Mutating a nanobody against a DUF433 domain-containing protein

Our target is a DUF433 domain-containing protein from Candidatus Woesearchaeota archaeon.

Target sequence: MQQKIKQFKRITINPRIMVGKPVIKGTRIPVYVVLNMLGEGCDYNEIMKTYPDIKKEDILESLKFAAQFTNFEEIAV

Starting nanobody, numbered sequentially like the target: QVQLQESGGGLVQPGGSLRLSCSASGSISSINFMGWYRQALGKQRELVANISSAGFPAYIDSVKGRFTISRDNAKNMVYLQMNSLKPEDTAVYFCNAARYDLEDDDLLGEYWGQGTQVTVSS

This is the structural model for those sequences.
């Protein structure tokens, strides 16, 4: 079974890049950085000001990626 | 066109610490990832830690909480602080610099240092 990551157009996973951690495509920014900023209370505009190469769509796809990952055990029966 | 030079290896007792340094020179503006690999005797070279040009680190599970990768862009230096060293950390440590195409992950350039020996033994 191919990884579900290939269904996320804006996210890349490569074992040689960030030890295989998901990275926002077209940038050097890991998905976890964006998710941590959101968890600390940053809004989308603050994130994009800090990392100008990140678009709002990248942030939204990072959230969808995290949500799908946390749901795997409910559907992997 | 990128030259990497490691330093800081040596012999330490278990529980000890070492700080590895990697000096980068040459055409480094296009490098988007730097990291440390290690190769133990009779083993394949393995990735230990990565750091992006923006300064975000990642580690393999066996070194998390013990090793810290950092970079100093002004000096073109990358460091690996290794604490709580174990005999299994014994290896030649190599600095690595890579340029990936950010859209399709093609490896466009990769450079290696000569390696520095780390030996952890009682």
């Amino acid at each position: 079974m191919q990884q579900k990551i290939k269904q996320f157009k804006r996210i890349t996973i490569n074992p040689r890049i960030m030890v295989g951690k998901p990275v926002i495509k077209g940038t050097r920014i890991p998905v976890y950085v964006v998710l941590n900023m959101l968890g600390e209370g940053c809004d989308y505009n603050e994130i994009m000001k800090t990392y100008p190469d990140i678009k709002k769509e990248d942030i939204l796809e990072s959230l969808k990626f995290a949500a799908q990952f946390t749901n795997f055990e409910e559907i992997a029966v | 066109q990128v030259q990497l030079q490691e330093s800081g290896g040596g012999l330490v007792q278990p529980g000890g610490s070492l700080r590895l340094s990697c000096s980068a020179s040459g055409s480094i503006s296009s490098i988007n990832f730097m990291g440390w690999y290690r190769q133990a005797l009779g083993k394949q070279r393995e990735l230990v830690a990565n750091i992006s040009s923006a300064g975000f680190p990642a580690y393999i599970d066996s070194v998390k909480g013990r090793f810290t990768i950092s970079r100093d862009n002004a000096k073109n230096m990358v460091y690996l602080q290794m604490n709580s060293l174990k005999p299994e950390d014994t290896a030649v440590y190599f600095c690595n610099a890579a340029r990936y195409d950010l859209e399709d992950d093609d490896l466009l350039g990769e450079y290696w240092g000569q390696g520095t020996q780390v030996t952890v033994s009682s």

Every structure and every change in binding you meet here is a prediction, not a measurement.

The pair N50Y and S53G, in the binder's CDR2, is worth a look because it is predicted to impair binding. Neither the starting design nor this mutant settles into a reliable pose, so contacts cannot tell us why. The starting design remains our baseline.

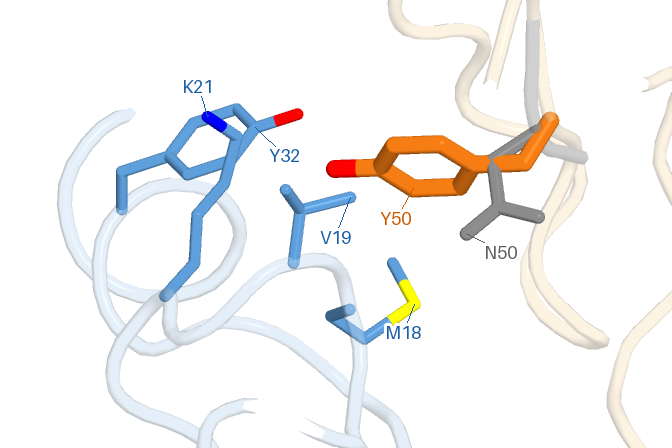
N50Y near target M18, V19, K21 and Y32, with the old binder laid onto the new pose; in close-ups the old side chain is gray, the new one orange and target residues blue. Here and below, any dashes link polar atoms that lie close in one sampled model; some don't hold up in repeat predictions, and the text doesn't count them.

If we edit CDR1 with N32T, the binder is expected to bind about as strongly as before. One small, neutral, polar side chain replaces another, and the pose stays uncertain. We keep the baseline.

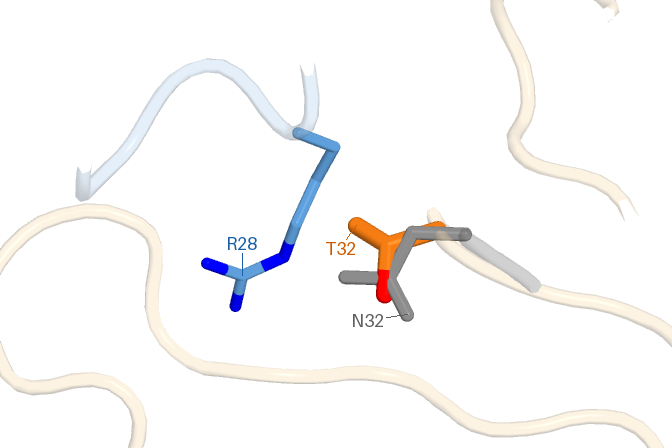
N32T, shown with target R28.

Should we adopt S53Y in CDR2 and E110L in CDR3, the target is predicted to be held more weakly. One mutation adds bulk and the other removes a negative charge, but with no dependable pose on either side, we cannot say which matters. We keep neither.

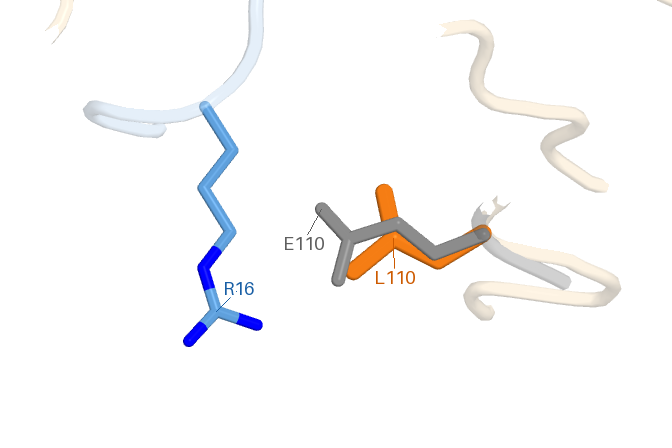
E110L, shown with target R16.

If the binder takes on N32D in CDR1 and P57V in CDR2, its predicted engagement with the target is enhanced. We now have a pose to read, though it explains little: D32 has no consistent partner, and V57 only grazes target M18 and Y32. The added charge might help, as might freeing the backbone from proline, but we cannot separate them. This mutant becomes the baseline.

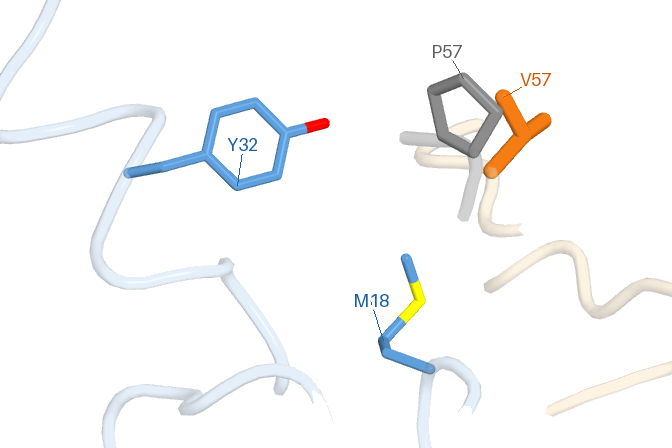
P57V, shown with target M18 and Y32.

We modify CDR3 through N96S and L107I, and the computed affinity falls. In the baseline, both residues lightly brush target R16; in the mutant, the pose becomes uncertain again. Such faint contacts hardly account for the loss, and we set the pair aside.

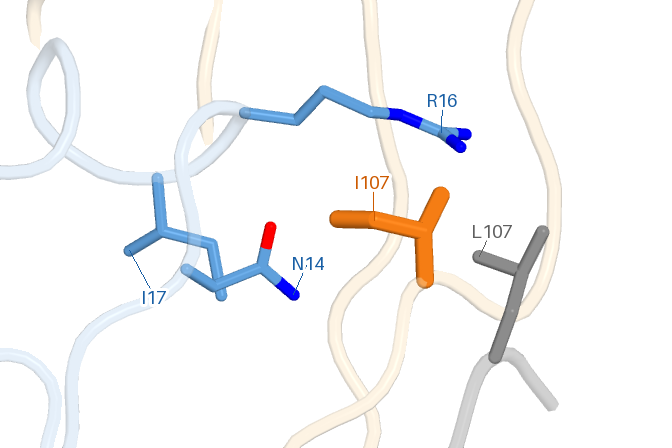
L107I, shown with target N14, R16 and I17.

L102S, also in CDR3, deserves a look because it impairs modelled binding. The binder's L102 rests against target G26 and R28 and makes a backbone-to-backbone hydrogen bond with G26. With serine, no reliable pose remains. Serine has the same backbone groups, so the leucine side chain probably helps hold them in place. L102 stays.

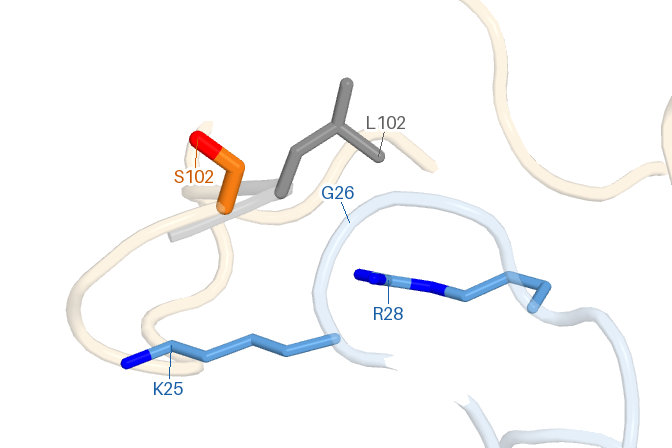
L102S, shown with target K25, G26 and R28.

Edit the binder with Y59L in CDR2 and Y100W in CDR3, and it is predicted to bind far less strongly. Y59 only skims target V19, whereas Y100 lies against target I17, and the mutant has no trustworthy pose. The larger tryptophan may not fit, although the two mutations share the result. The baseline stands.

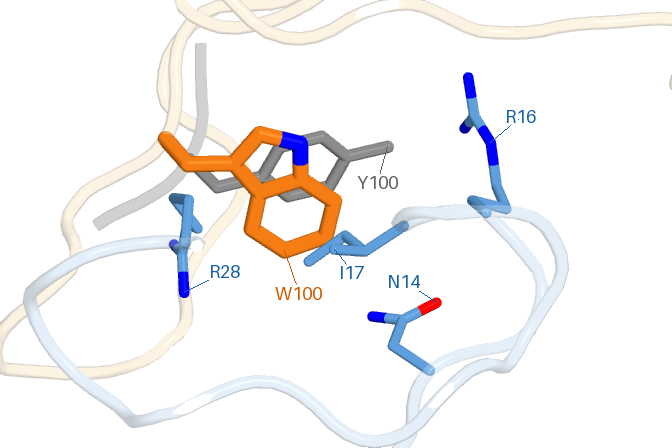
Y100W near target N14, R16, I17 and R28, with the mutant laid onto the earlier design's pose.

Should A54D be adopted in CDR2, the target is expected to be held far more tightly. The alanine has no lasting contact, but the aspartate presses against target R28 and forms a salt bridge with it. Notice what happens nearby: the binder's D32 now also packs and forms a salt bridge with R28, and its S53 hydrogen-bonds to the same arginine.

Some contacts go: binder F56 leaves target M18, and binder D101 and D105 lose hydrogen bonds to target R28 and T12, respectively. Surrounding the positive arginine with acidic and polar partners seems to more than repay this. We carry D54 into the new baseline.

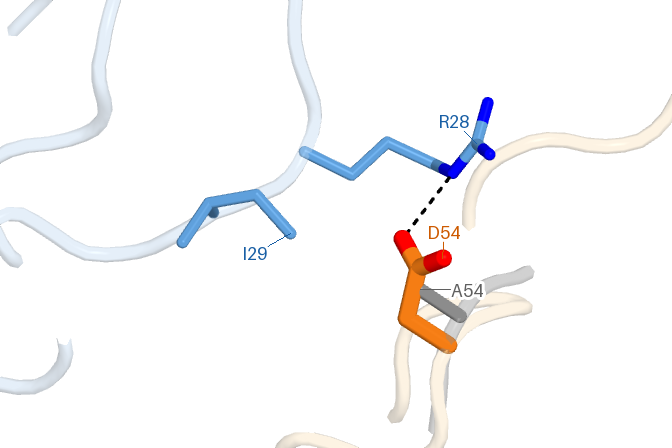
A54D, shown with target R28 and I29.

If this new baseline takes on L102S, its predicted engagement is greatly impaired. Here the leucine lies along target G26, T27 and R28, while serine only just reaches G26 and loses the backbone hydrogen bond. Binder D54 also stops packing against target R28, E103 loses its packing on target G26, and D105 moves its hydrogen bond from target N14 to T12. The leucine appears to position more than itself, and we keep it.

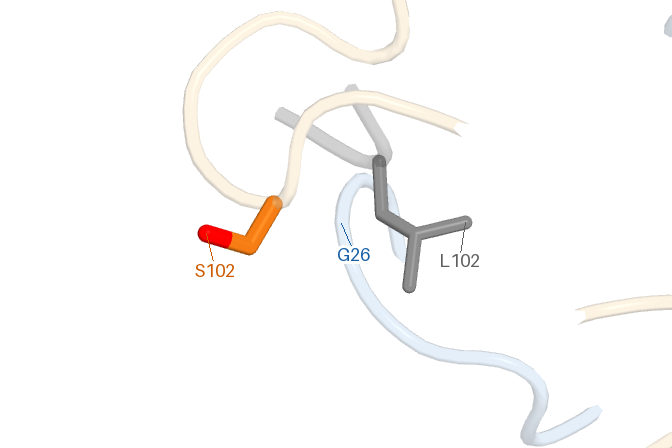
L102S near target G26, with the old binder laid onto the new pose.

We modify CDR2 through D54E and V57P, and the computed affinity holds about steady. The longer glutamate keeps the salt bridge to target R28 and also reaches target I29. The restored proline makes a backbone hydrogen bond to target Y32, which valine only grazes. Elsewhere, binder I60 gains packing on target V19, while Y37 loses its hydrogen bond to target R16 and A58 its packing on target K21. Either acid seems workable at position 54, at least in this pairing. The baseline keeps D54 and V57.

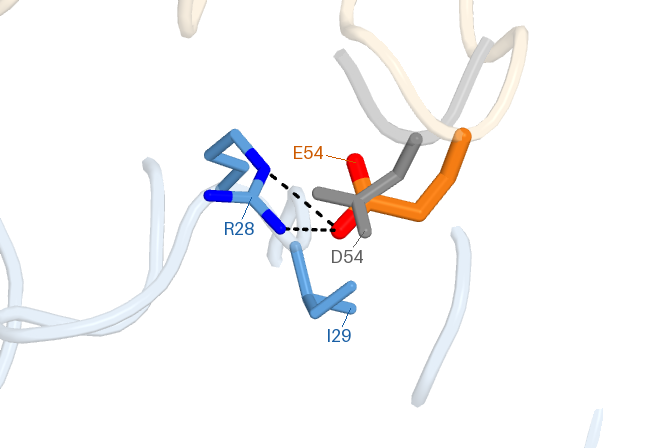
D54E, shown with target R28 and I29.

F33Y in CDR1 with E110D in CDR3 is worth a look because it improves predicted binding. Tyrosine sits against target I17, M18 and R28, just as phenylalanine does, and aspartate keeps glutamate's salt bridge to target R16. What is new is a hydrogen bond from binder N96 to R16. Perhaps these conservative changes refine the fit around that arginine, but we cannot credit either alone. Both join the baseline.

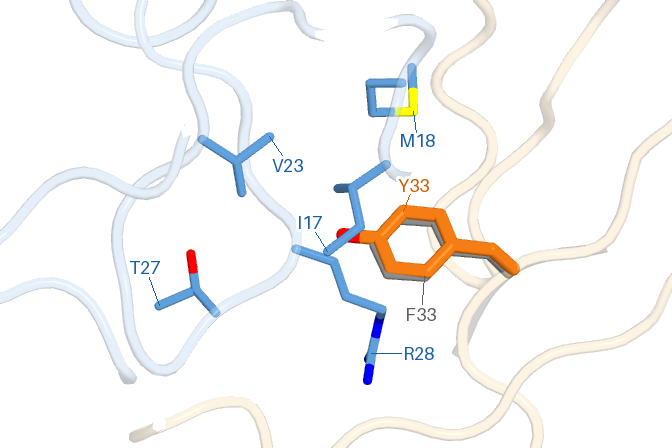
F33Y, shown with target I17, M18, V23, T27 and R28.

If we edit CDR2 with F56Y and A58G, the binder is expected to bind less strongly. F56 nestles against target I29, P30, V33 and Y51. Tyrosine keeps P30 and V33, trades I29 for M18, and hydrogen-bonds to Y51 instead of packing there. Meanwhile, losing the methyl group of A58 reduces its packing on target M18, V19 and K21 to light touches, and binder D105 stops packing on target N14.

Binder K64 does move away from the like-charged target K21, but neither that nor the new hydrogen bond seems to make up for the lost packing. We keep F56 and A58.

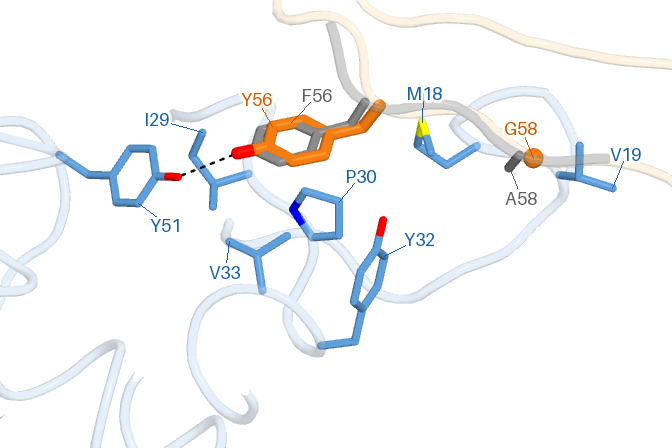
F56Y and A58G, shown with target M18, V19, I29, P30, Y32, V33 and Y51.

Should we adopt N50S and Y59K in CDR2, the model has the target held more weakly. N50 packs against target M18 and hydrogen-bonds to its backbone; the shorter serine manages only glancing contact with M18 and V19. Position 59 remains marginal, with lysine brushing target V19 and K21. Binder K64 again moves clear of K21, and D105 leaves target N14 for T12. The lost backbone bond is a plausible cause, though this pair cannot prove it. The baseline stays.

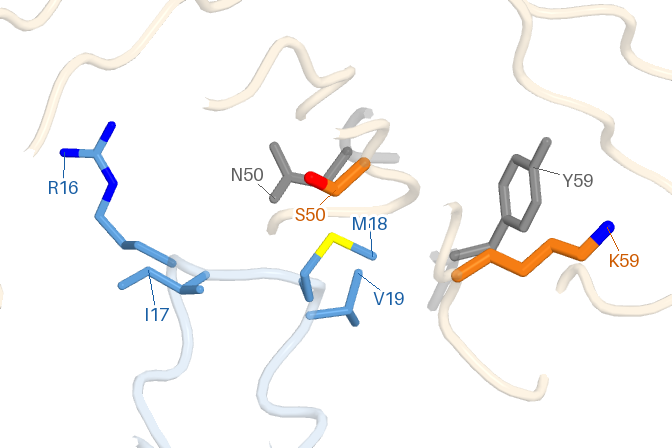
N50S and Y59K, shown with target R16, I17, M18 and V19.

If the binder takes on Y100H, its engagement will likely be greatly impaired. Histidine still lies against target I17, so the direct contact does not explain this. Elsewhere, binder L102 loses its backbone bond to target G26, N96 its hydrogen bond to target R16, and D54 its packing on target R28. Binder D105 gains contacts with target T12 and K25, and L107 with R16, apparently without compensating. Tyrosine's particular size and shape may organize CDR3, which would also fit the earlier tryptophan mutant. We keep Y100.

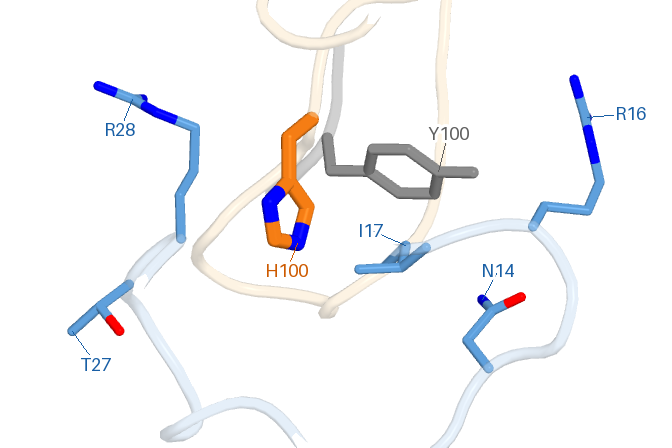
Y100H, shown with target N14, R16, I17, T27 and R28.

We modify CDR3 through D105Y and D110A, and the predicted affinity falls sharply. In the baseline, D105 packs and hydrogen-bonds with target N14, and D110 forms a salt bridge with target R16. The mutant has no reliable pose. Removing two acids from a binder facing an arginine-bearing surface is a likely cause, though we cannot divide the cost between them. Both aspartates stay.

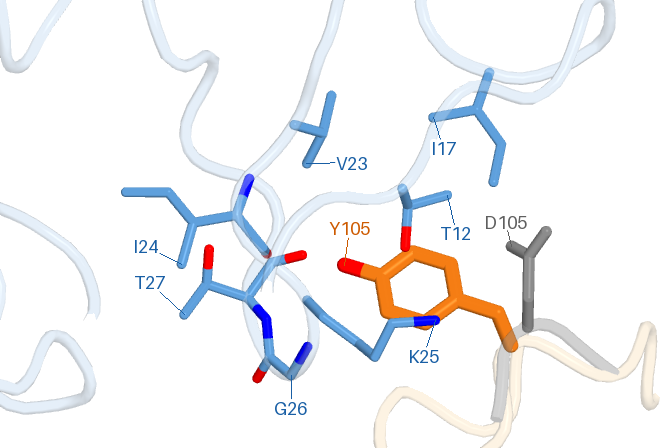
D105Y near target T12, I17, V23, I24, K25, G26 and T27, with the mutant laid onto the earlier design's pose.

D54Y in CDR2 with E103Y in CDR3 merits a look because it severely impairs modelled binding. Y54 lies against target I29 but gives up the salt bridge and packing with R28. Y103 packs against target K25 and G26, which glutamate only brushes, while binder L102 loses target T27 and D105 loses target N14. Aromatic packing seems a poor trade for charge pairing here, in keeping with how alanine and the two acids fare at position 54, although E103Y may contribute. We leave the baseline alone.

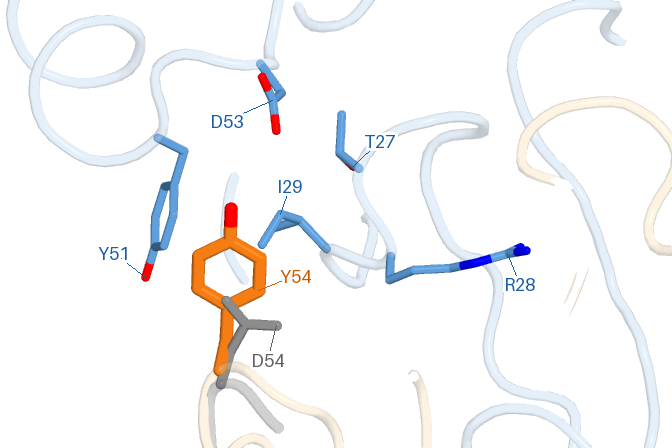
D54Y, shown with target T27, R28, I29, Y51 and D53.

Edit CDR1 with Y33M, and the binder is predicted to bind less strongly. Methionine keeps the packing on target M18 and R28 but loses I17. Binder S53 and D54 also lose their hold on R28. Binder D105 picks up a salt bridge to that arginine and a hydrogen bond to target T12, and F56 gains target M18, apparently not enough. A flat ring, which phenylalanine and tyrosine both offer, may support this patch better than a flexible chain. We keep Y33.

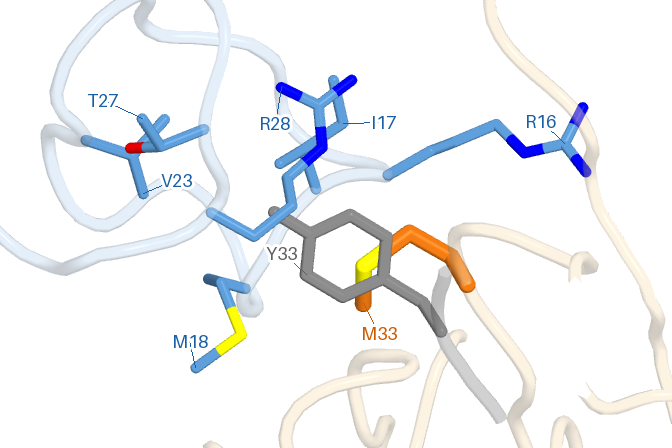
Y33M, shown with target R16, I17, M18, V23, T27 and R28.

Should L102I be adopted, the target is expected to be held far more weakly. Isoleucine still packs against target G26, but it loses T27, R28 and the backbone hydrogen bond, and binder D105 again shifts from target N14 to T12. Isoleucine is as large and hydrophobic as leucine, but branches closer to the backbone. Taken with the serine mutants, this suggests that the site needs leucine's shape as well as its bulk. L102 stays.

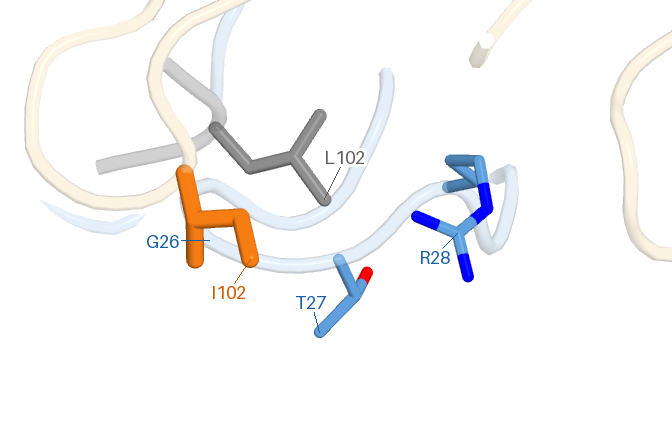
L102I, shown with target G26, T27 and R28.

Our best design overall therefore carries N32D, F33Y, A54D, P57V and E110D. It is predicted to bind far better than the starting nanobody, and its modelled interface is well defined.

Final sequence: QVQLQESGGGLVQPGGSLRLSCSASGSISSIDYMGWYRQALGKQRELVANISSDGFVAYIDSVKGRFTISRDNAKNMVYLQMNSLKPEDTAVYFCNAARYDLEDDDLLGDYWGQGTQVTVSS

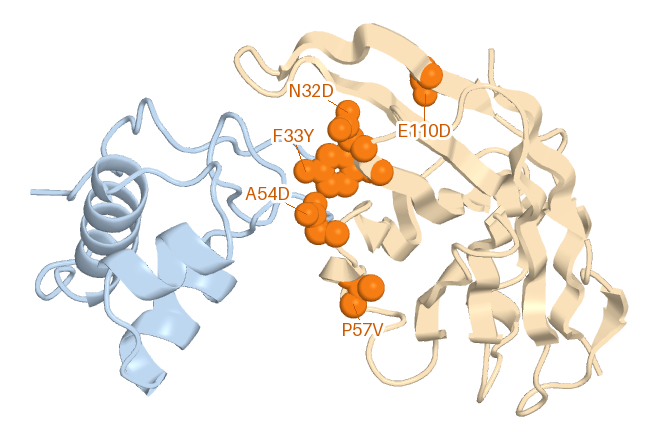
The whole final complex, with the target pale blue, the binder pale orange and side chains that differ from the start as orange spheres.

So what does this target want? The predictions favor acidic and polar partners for two arginines on its loops. Target R28 is met by binder D32 and an acid at position 54, supported by S52 and S53. Target R16 is met by an acid at binder position 110 and by hydrogen bonds from N96 and framework Y37. Beside it, binder D105 hydrogen-bonds to target N14.

Around these, the predictions favor closely fitted side chains on the binder: an aromatic ring at 33 against target I17, M18 and R28, tyrosine at 100 against I17, and leucine at 102 along G26 to R28. With less certainty, since the evidence comes from paired mutations, they favor binder N50 reaching the backbone of target M18, F56 on the hydrophobic patch around target P30, and A58 against target M18, V19 and K21.

They disfavor stripping the binder's acids at 54, 105 and 110, shrinking its side chains at 50 and 58, or removing the ring at 33. And they disfavor replacing binder Y100 or L102, even with similar residues that keep some contact with the target.